Substitutions in a minibinder against a DUF3558 domain-containing protein

The target was a DUF3558 domain-containing protein from an Actinomycetota bacterium.

Target sequence: MRRTALLGCILLALAACGDGTTGSPSSAATSTTAPAEETTTLPATTLPATTLPATTTTAPPPPDPCDLLTPEEVASATGLEVAEVLPDPPLYCIFDFGPDAGVSLFVAVDDGQGRLAGPEAVFAAYMELLDEGEAEEIDGLGEAALYAPDFRGLAVDAGGGRLIALGVNGGRRSLADPRDALVQLAATALERL

Starting binder sequence: MDAFLAFFLLNYRRMNSAIQDYEKEKKDPDFTDEDEKEAKELIEKWKKFLPILLRKLIESQKQ

Co-folded model of the target and the binder:
């Protein structure tokens, strides 16, 4: 349907808009108006209504996904040396195995503090893959885990609203079947979450 | 930017990577007809999956 194509186009348009449309058009000719500062939000009143931990305790910082796995653990599980670790906060870390391997591994984490749109939604998308025979359940990993071999991706419900996702991009010949490596790494990441 | 968009964008980049891999690998003399079939099927599976992911993410925001 047009909506799916529009979403792809929207992402492309954001890139194109970032190129030209956003920066230029109305900068000069117009006397400014400043509608002001704040069109952005209705001011939610006291937005950080963290009534939960009543008090002095601040919310813990979100986990850094690059701290959940070390390059040595990634190399041991995959058999590939990690050439570079590329943080991409706030959600994921990329372990790049270098240009000759042409492959990378990401780990993404949701800490259950309401910062993601819903770990269940990502997991629910993998549940649709399972219903279509395109994913498999991995027993004994978190509260539930699904591996999608075509996408070389693993999604783990870690409980408490938390999610870990891992996957491999690129070089299908270098790391064609990373299932066991991703399961091993997910188990390690779960211990640190 | 919301984490919802970040997960969608991560998977969109993964689909683009699969497309770029196909365009590069099909020039390799070792690339077989079976490789091409698998790569095209993978790209079509990505094109089907991304709308599913987006729908699930939108539905979760309405709850």
């Amino acid at each position: 349907m047009r909506r799916t194509a529009l979403l792809g186009c929207i992402l492309l348009a954001l890139a194109a808009c970032g190129d030209g449309t956003t920066g230029s058009p109305s900068s000069a000719a117009t006397s400014t108006t400043a509608p002001a500062e704040e069109t952005t939000t209705l001011p939610a009143t006291t937005l950080p209504a963290t009534t939960l931990p009543a008090t002095t305790t601040t919310a813990p910082p979100p986990p850094d996904p690059c701290d959940l796995l070390t390059p040595e653990e990634v190399a041991s599980a995959t058999g590939l040396e990690v050439a570079e670790v590329l943080p991409d906060p706030p959600l994921y870390c990329i372990f790049d195995f270098g240009p000759d391997a042409g492959v990378s591994l990401f780990v993404a984490v949701d800490d259950g503090q309401g910062r993601l749109a819903g770990p269940e939604a990502v997991f629910a998308a993998y549940m649709e893959l399972l219903d279509e025979g395109e994913a498999e359940e991995i027993d004994g990993l978190g509260e539930a885990a699904l591996y999608a071999p075509d996408f070389r991706g693993l999604a783990v419900d870690a409980g408490g609203g938390r999610l870990i996702a891992l996957g491999v991009n690129g070089g299908r010949r270098s790391l064609a079947d990373p299932r066991d490596a991703l399961v091993q790494l997910a188990a390690t990441a779960l211990e640190r979450l | 930017m919301d984490a919802f968009l970040a997960f969608f964008l991560l998977n969109y980049r993964r689909m683009n990577s699969a497309i770029q891999d196909y365009e590069k690998e099909k020039k390799d003399p070792d690339f077989t007809d079976e490789d091409e079939k698998e790569a095209k099927e993978l790209i079509e599976k990505w094109k089907k999956f991304l709308p599913i992911l987006l729908r699930k993410l939108i539905e979760s925001q309405k709850q």

All structures and outcomes below are predictions from a structural model, plausible but never checked by measurement.

The first step applied D21E+K45F to the starting design, which served as the reference. Binder D21 lay against target G170, while K45, in the second helix, rested on target D150 and F151 and formed a salt bridge with D150. The variant ranked far worse and could not be placed reliably on the target. Phenylalanine cannot pair with an aspartate, so the lost charge may have mattered, although D21E could also have contributed.

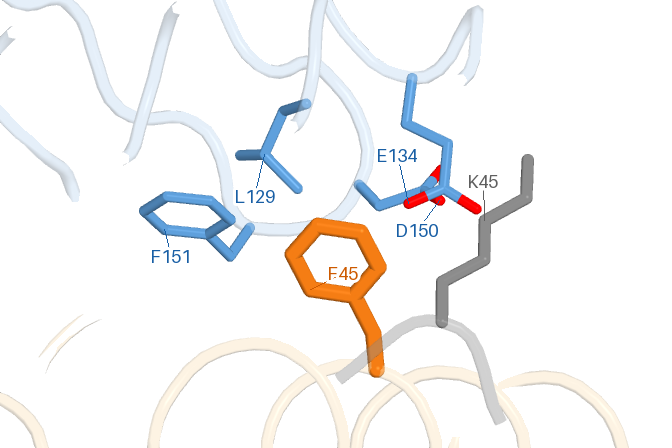
K45F near target L129, E134, D150 and F151, with the old side chain in gray, the new one in orange and target residues in blue. Dashes in these pictures mark polar contacts in a single prediction; a bond that most other predictions lack is treated as absent in the text.

Next came F31Q+I52W. F31, in the binder's loop, only grazed target R173, and I52 sat against A125 and E128 on a target helix. The modelled interface deteriorated sharply, leaving no dependable pose. Tryptophan may have been too bulky for the space between the helices.

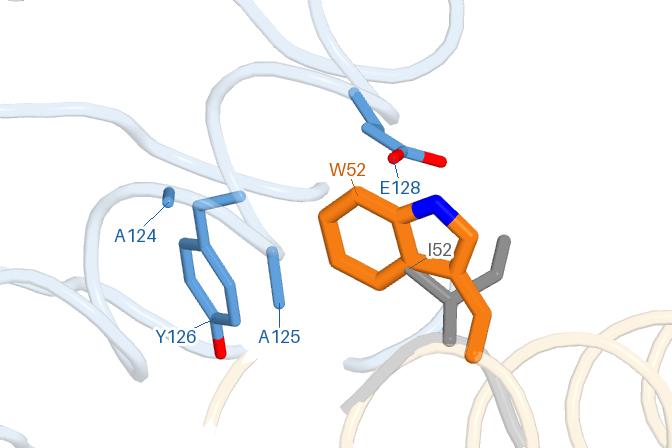
I52W laid onto the reference pose, with target A124, A125, Y126 and E128.

In E38W+F49L, both positions belonged to the binder's second helix. E38 had marginal contact with target R172, whereas F49 nestled among target A125, Y126, L129 and F151. This pair ranked worse, and its placement was uncertain. Leucine is hydrophobic but lacks a flat ring to set against the target's aromatic residues, and E38W removed a negative charge near an arginine.

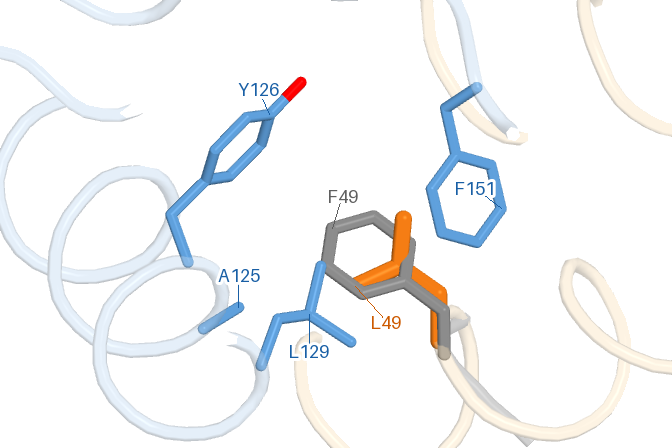
F49L with target A125, Y126, L129 and F151.

L42I+F49A changed the same phenylalanine along with L42, which touched target D150, F151 and R172. The result ranked far below the reference, with no trustworthy arrangement of the chains. Alanine would leave most of the ring's space empty, and both substitutions altered the packing around target F151.

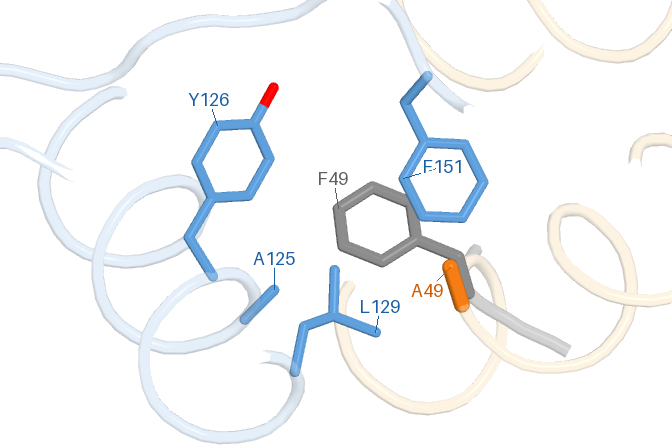
F49A with target A125, Y126, L129 and F151.

The fifth step was D35F+F49M. Binder D35 formed a salt bridge with target R173, and F49 occupied the hydrophobic patch around target Y126. A large deterioration followed, and the model settled on no clear pose. Flexible methionine may have been a poor stand-in for a rigid ring, though the salt bridge was given up at the same time.

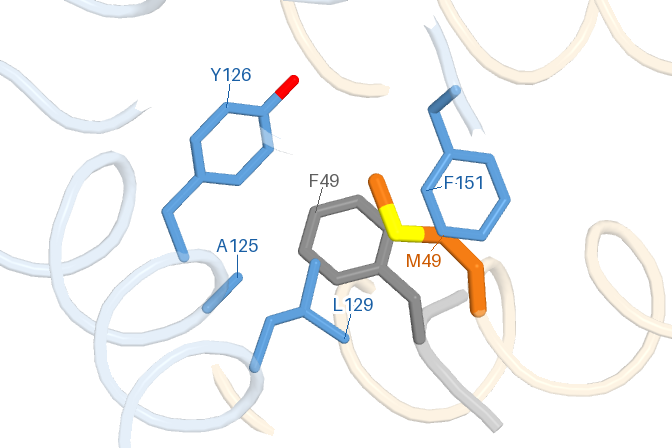
F49M with target A125, Y126, L129 and F151.

F7D+F49V replaced a phenylalanine in each binder helix. F7 lay against target L91, A108, L116 and V122, and F49 against its aromatic patch. The design ranked far worse and had no reliable placement. Aspartate is costly to bury among nonpolar groups and valine is much shorter than phenylalanine, so either could have been responsible.

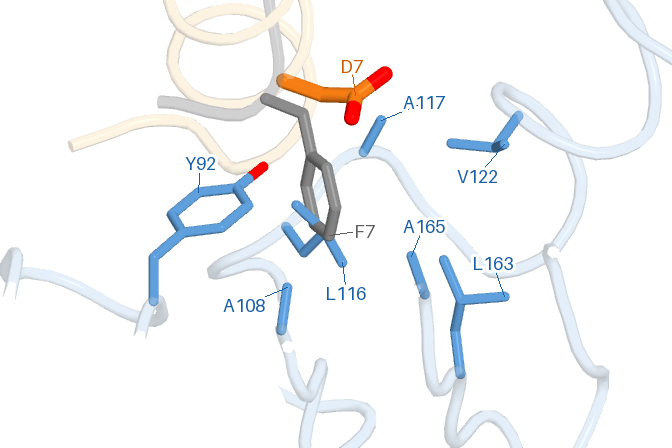
F7D with target Y92, A108, L116, A117, V122, L163 and A165.

L42N+F49L revisited the binder leucine and phenylalanine that shared target F151. Here the modelled interface deteriorated greatly, and the pose was unresolved. The drop exceeded that of E38W+F49L, suggesting that a polar asparagine at 42 was harder to accommodate than a tryptophan at 38.

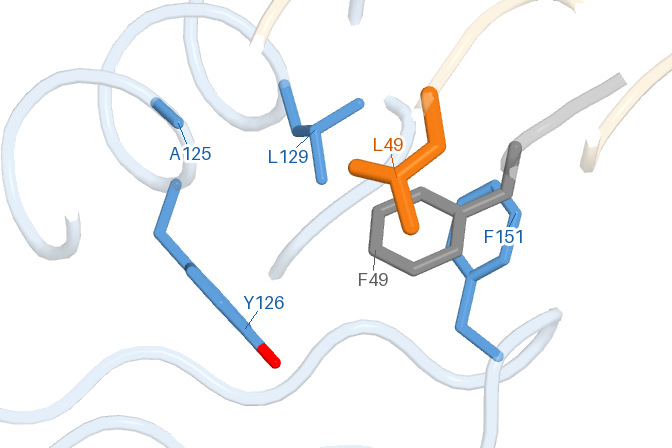
F49L with target A125, Y126, L129 and F151.

The following step combined L42V+L53D. Binder L42 bordered target F151, and L53 met target V122 and A125. It ranked far worse, without a credible pose. A carboxylate facing nonpolar residues was a likely liability, and valine is both shorter than leucine and less comfortable in a helix.

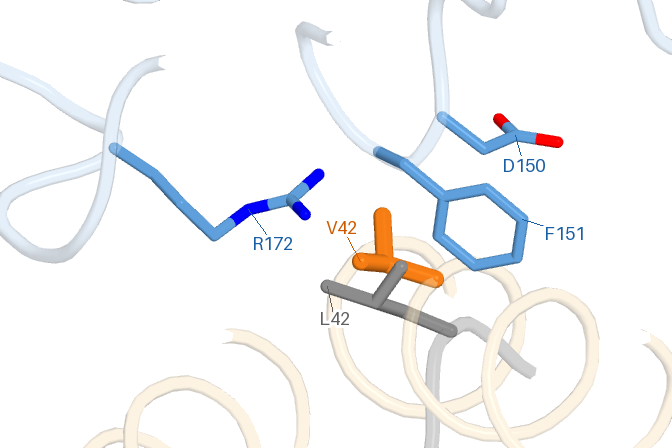
L42V laid onto the reference pose, with target D150, F151 and R172.

Y12M+P51L altered one residue in each binder helix, neither in steady contact with the target. The ranking was essentially unchanged, and the reference was kept. The new side chains made no lasting contact either. The pose shifted, and target Y92 exchanged its hydrogen bond with binder R13 for bonds to the backbone of binder A6 and F7, apparently with no net benefit.

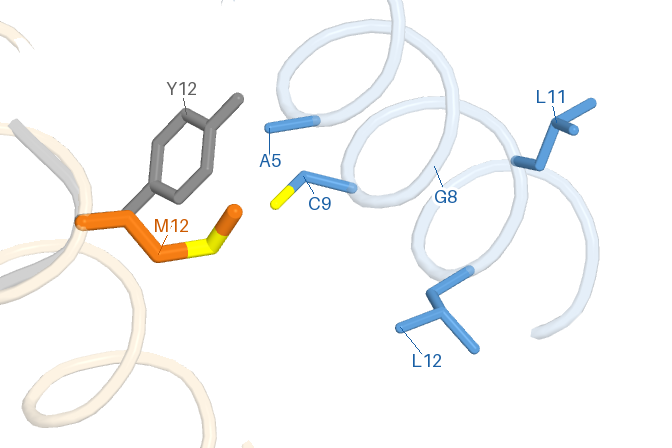
Y12M with target A5, G8, C9, L11 and L12.

In F31L+L57E, binder F31 brushed target R173, and L57, late in the second helix, rested on target A121. The variant fell far behind the reference and could not be positioned with confidence. Glutamate may have been ill suited to covering an alanine, particularly with target E120 nearby.

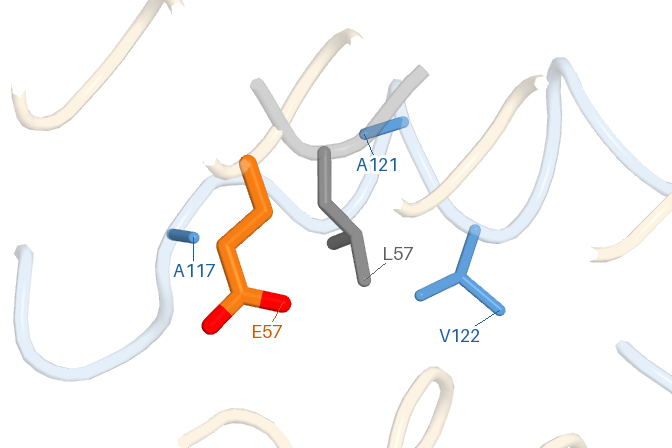
L57E laid onto the reference pose, with target A117, A121 and V122.

F7Y+F49M returned to the binder phenylalanines that faced target L116 and Y126, respectively. The modelled interface deteriorated, and the pose remained doubtful. The decline was smaller than with D35F+F49M, so a hydroxyl added at 7 seemed less disruptive than D35F, but the cost of F49M itself was not isolated.

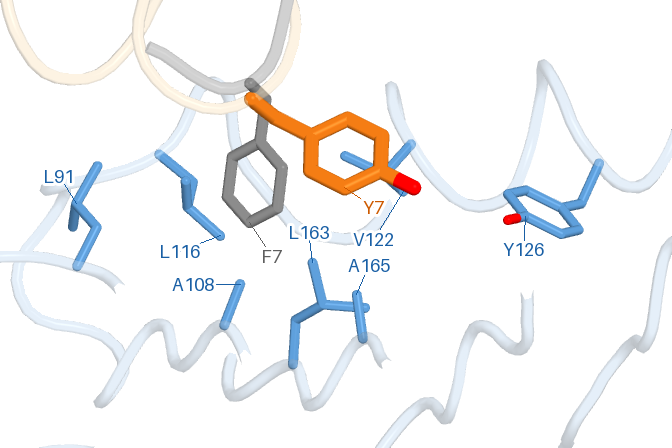
F7Y with target L91, A108, L116, V122, Y126, L163 and A165.

The twelfth step, L42R+F49H, again changed the binder pair around target F151. It ranked far worse, with no convincing placement. Histidine kept a ring, but a smaller and more polar one, and arginine brought a positive charge close to target R172. Both probably made this patch harder to bury.

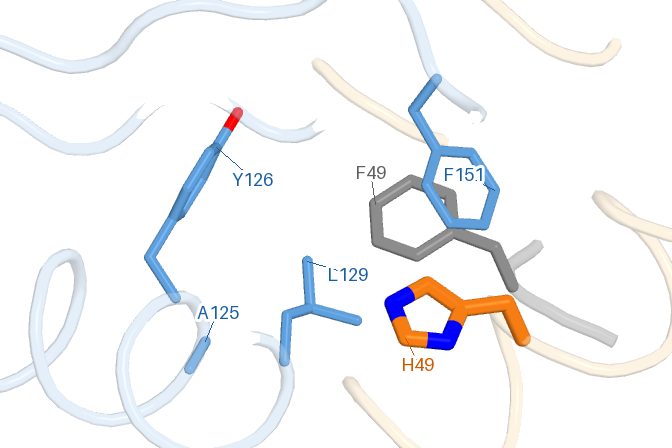
F49H with target A125, Y126, L129 and F151.

R13Y+L42F involved both binder helices. R13 formed a salt bridge with target D88 and a hydrogen bond with Y92, while L42 lay beside target D150 and F151. The ranking was worse and the pose unreliable. Tyrosine could not keep the charge pair, and phenylalanine may have fitted poorly in a space that suited leucine.

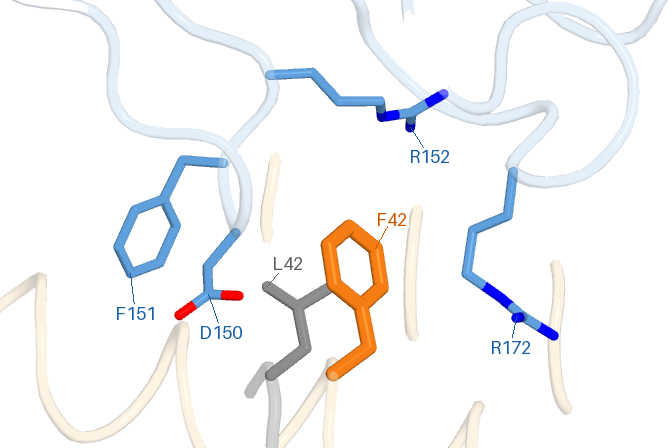
L42F with target D150, F151, R152 and R172.

F4I+F31T changed binder residues that only skimmed target A117 and R173, respectively. The modelled interface held about level, so the starting design remained the reference. Neither new residue touched the target consistently. In a shifted pose, binder E25 gained a salt bridge with target R172, and D21 left G170. This tolerance suggested that I52W and L57E, rather than loss of the F31 ring, had driven the declines in their steps.

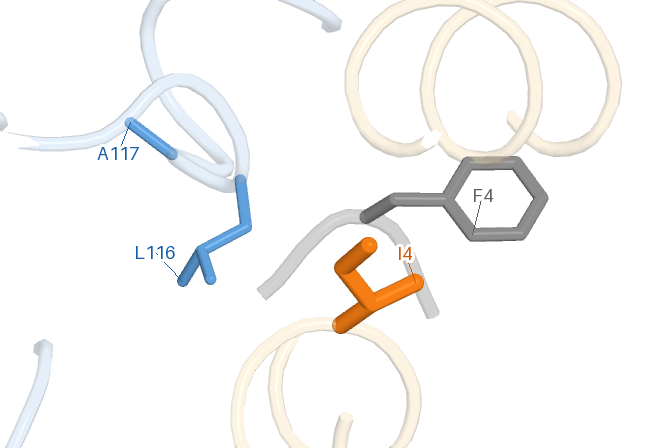
F4I with target L116 and A117.

Then came F7P+K48R. Binder F7 contacted target L91, A108, L116 and V122, and K48 formed a salt bridge with target E132. The design ranked better and became the reference. P7 lay against target L91 and G118, while R48 bridged to both E132 and E134. The pose moved, losing the hydrogen bonds from binder R13 to target Y92 and from R14 to N169, as well as D21's contact with G170. Arginine's broad charged group may have suited the paired glutamates, and compact, nonpolar proline may have let the first helix settle differently. Neither substitution was tested alone.

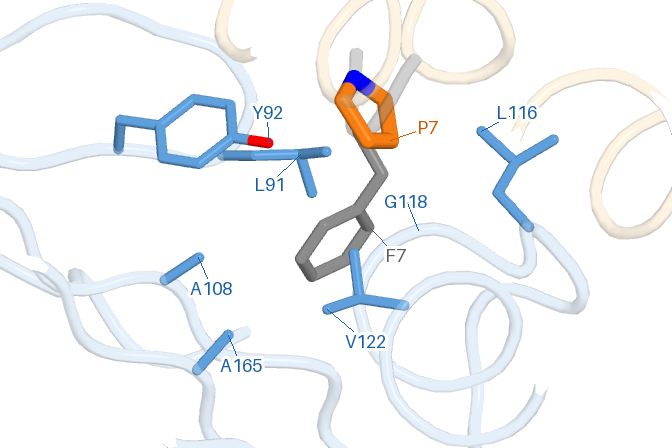
F7P with target L91, Y92, A108, L116, G118, V122 and A165.

L42K+F49I was made on this new reference, where binder L42 still touched target D150, F151 and R172, and F49 touched A125, Y126, L129 and F151. The modelled interface deteriorated markedly. K42 kept only a faint contact with D150, and I49 retained Y126, L129 and F151 but lost A125. Binder E25 and D35 gained salt bridges with target R172, which apparently did not make up for the thinner hydrophobic packing.

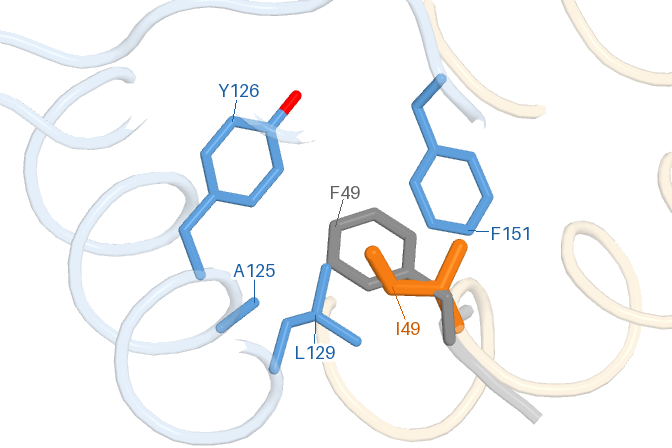
F49I with target A125, Y126, L129 and F151.

L10M+S60I was also built on the F7P+K48R reference. Binder L10 rested on Y92 and F106 in the target's strands, and S60, near the end of the second helix, scarcely reached target A117. The modelled interface improved, and both substitutions were carried forward. M10 kept Y92 and exchanged F106 for I94, while I60 lay against target A117, E120 and A121. Isoleucine probably extended the nonpolar face of the helix, and methionine may have adapted well to the strand surface, but their shares could not be separated.

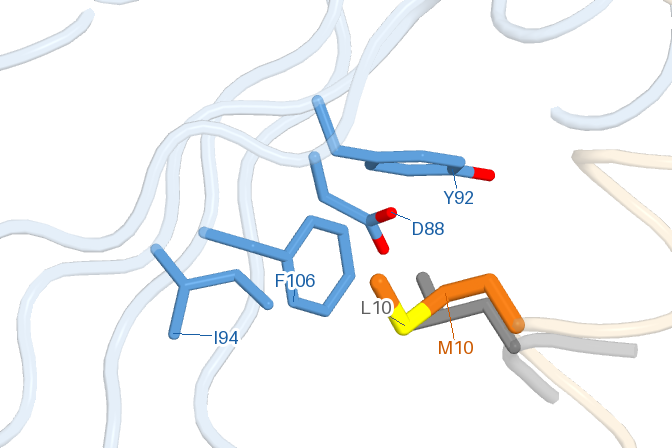
L10M with target D88, Y92, I94 and F106.

The best design overall carried F7P+L10M+K48R+S60I. It ranked far better than the start, and its predicted interface was confident.

Final binder sequence: MDAFLAPFLMNYRRMNSAIQDYEKEKKDPDFTDEDEKEAKELIEKWKRFLPILLRKLIEIQKQ

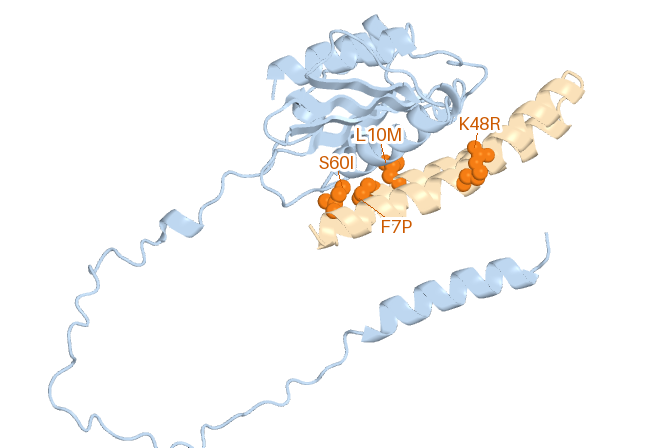
The final complex, with the target in pale blue, the binder in pale orange and the side chains that differ from the start as orange spheres.

The predictions favored a binder whose second helix presented a continuous nonpolar face. L42, W46 and F49 gathered around target F151, with F49 also meeting Y126 and L129, while I52, L53, L57 and I60 covered the alanine-rich stretch from target A117 to A125. Positive side chains lined this face: binder K45 paired with target D150, R48 with E134, and R55 and K56 with E128. On the first helix, the favored design set small nonpolar A6 and P7 against target L91 and flexible M10 against Y92 and I94. Binder R13 paired with target D88, and R14 hydrogen-bonded to the backbone of target F151 and V168.

The predictions argued most consistently against replacing binder F49 or L42, since every such variant ranked worse, even with hydrophobic replacements. They also disfavored acidic residues at binder positions 7, 53 and 57, tryptophan at 52, and aromatic residues in place of R13 or K45. Because substitutions always came in pairs, each of these preferences remained an inference.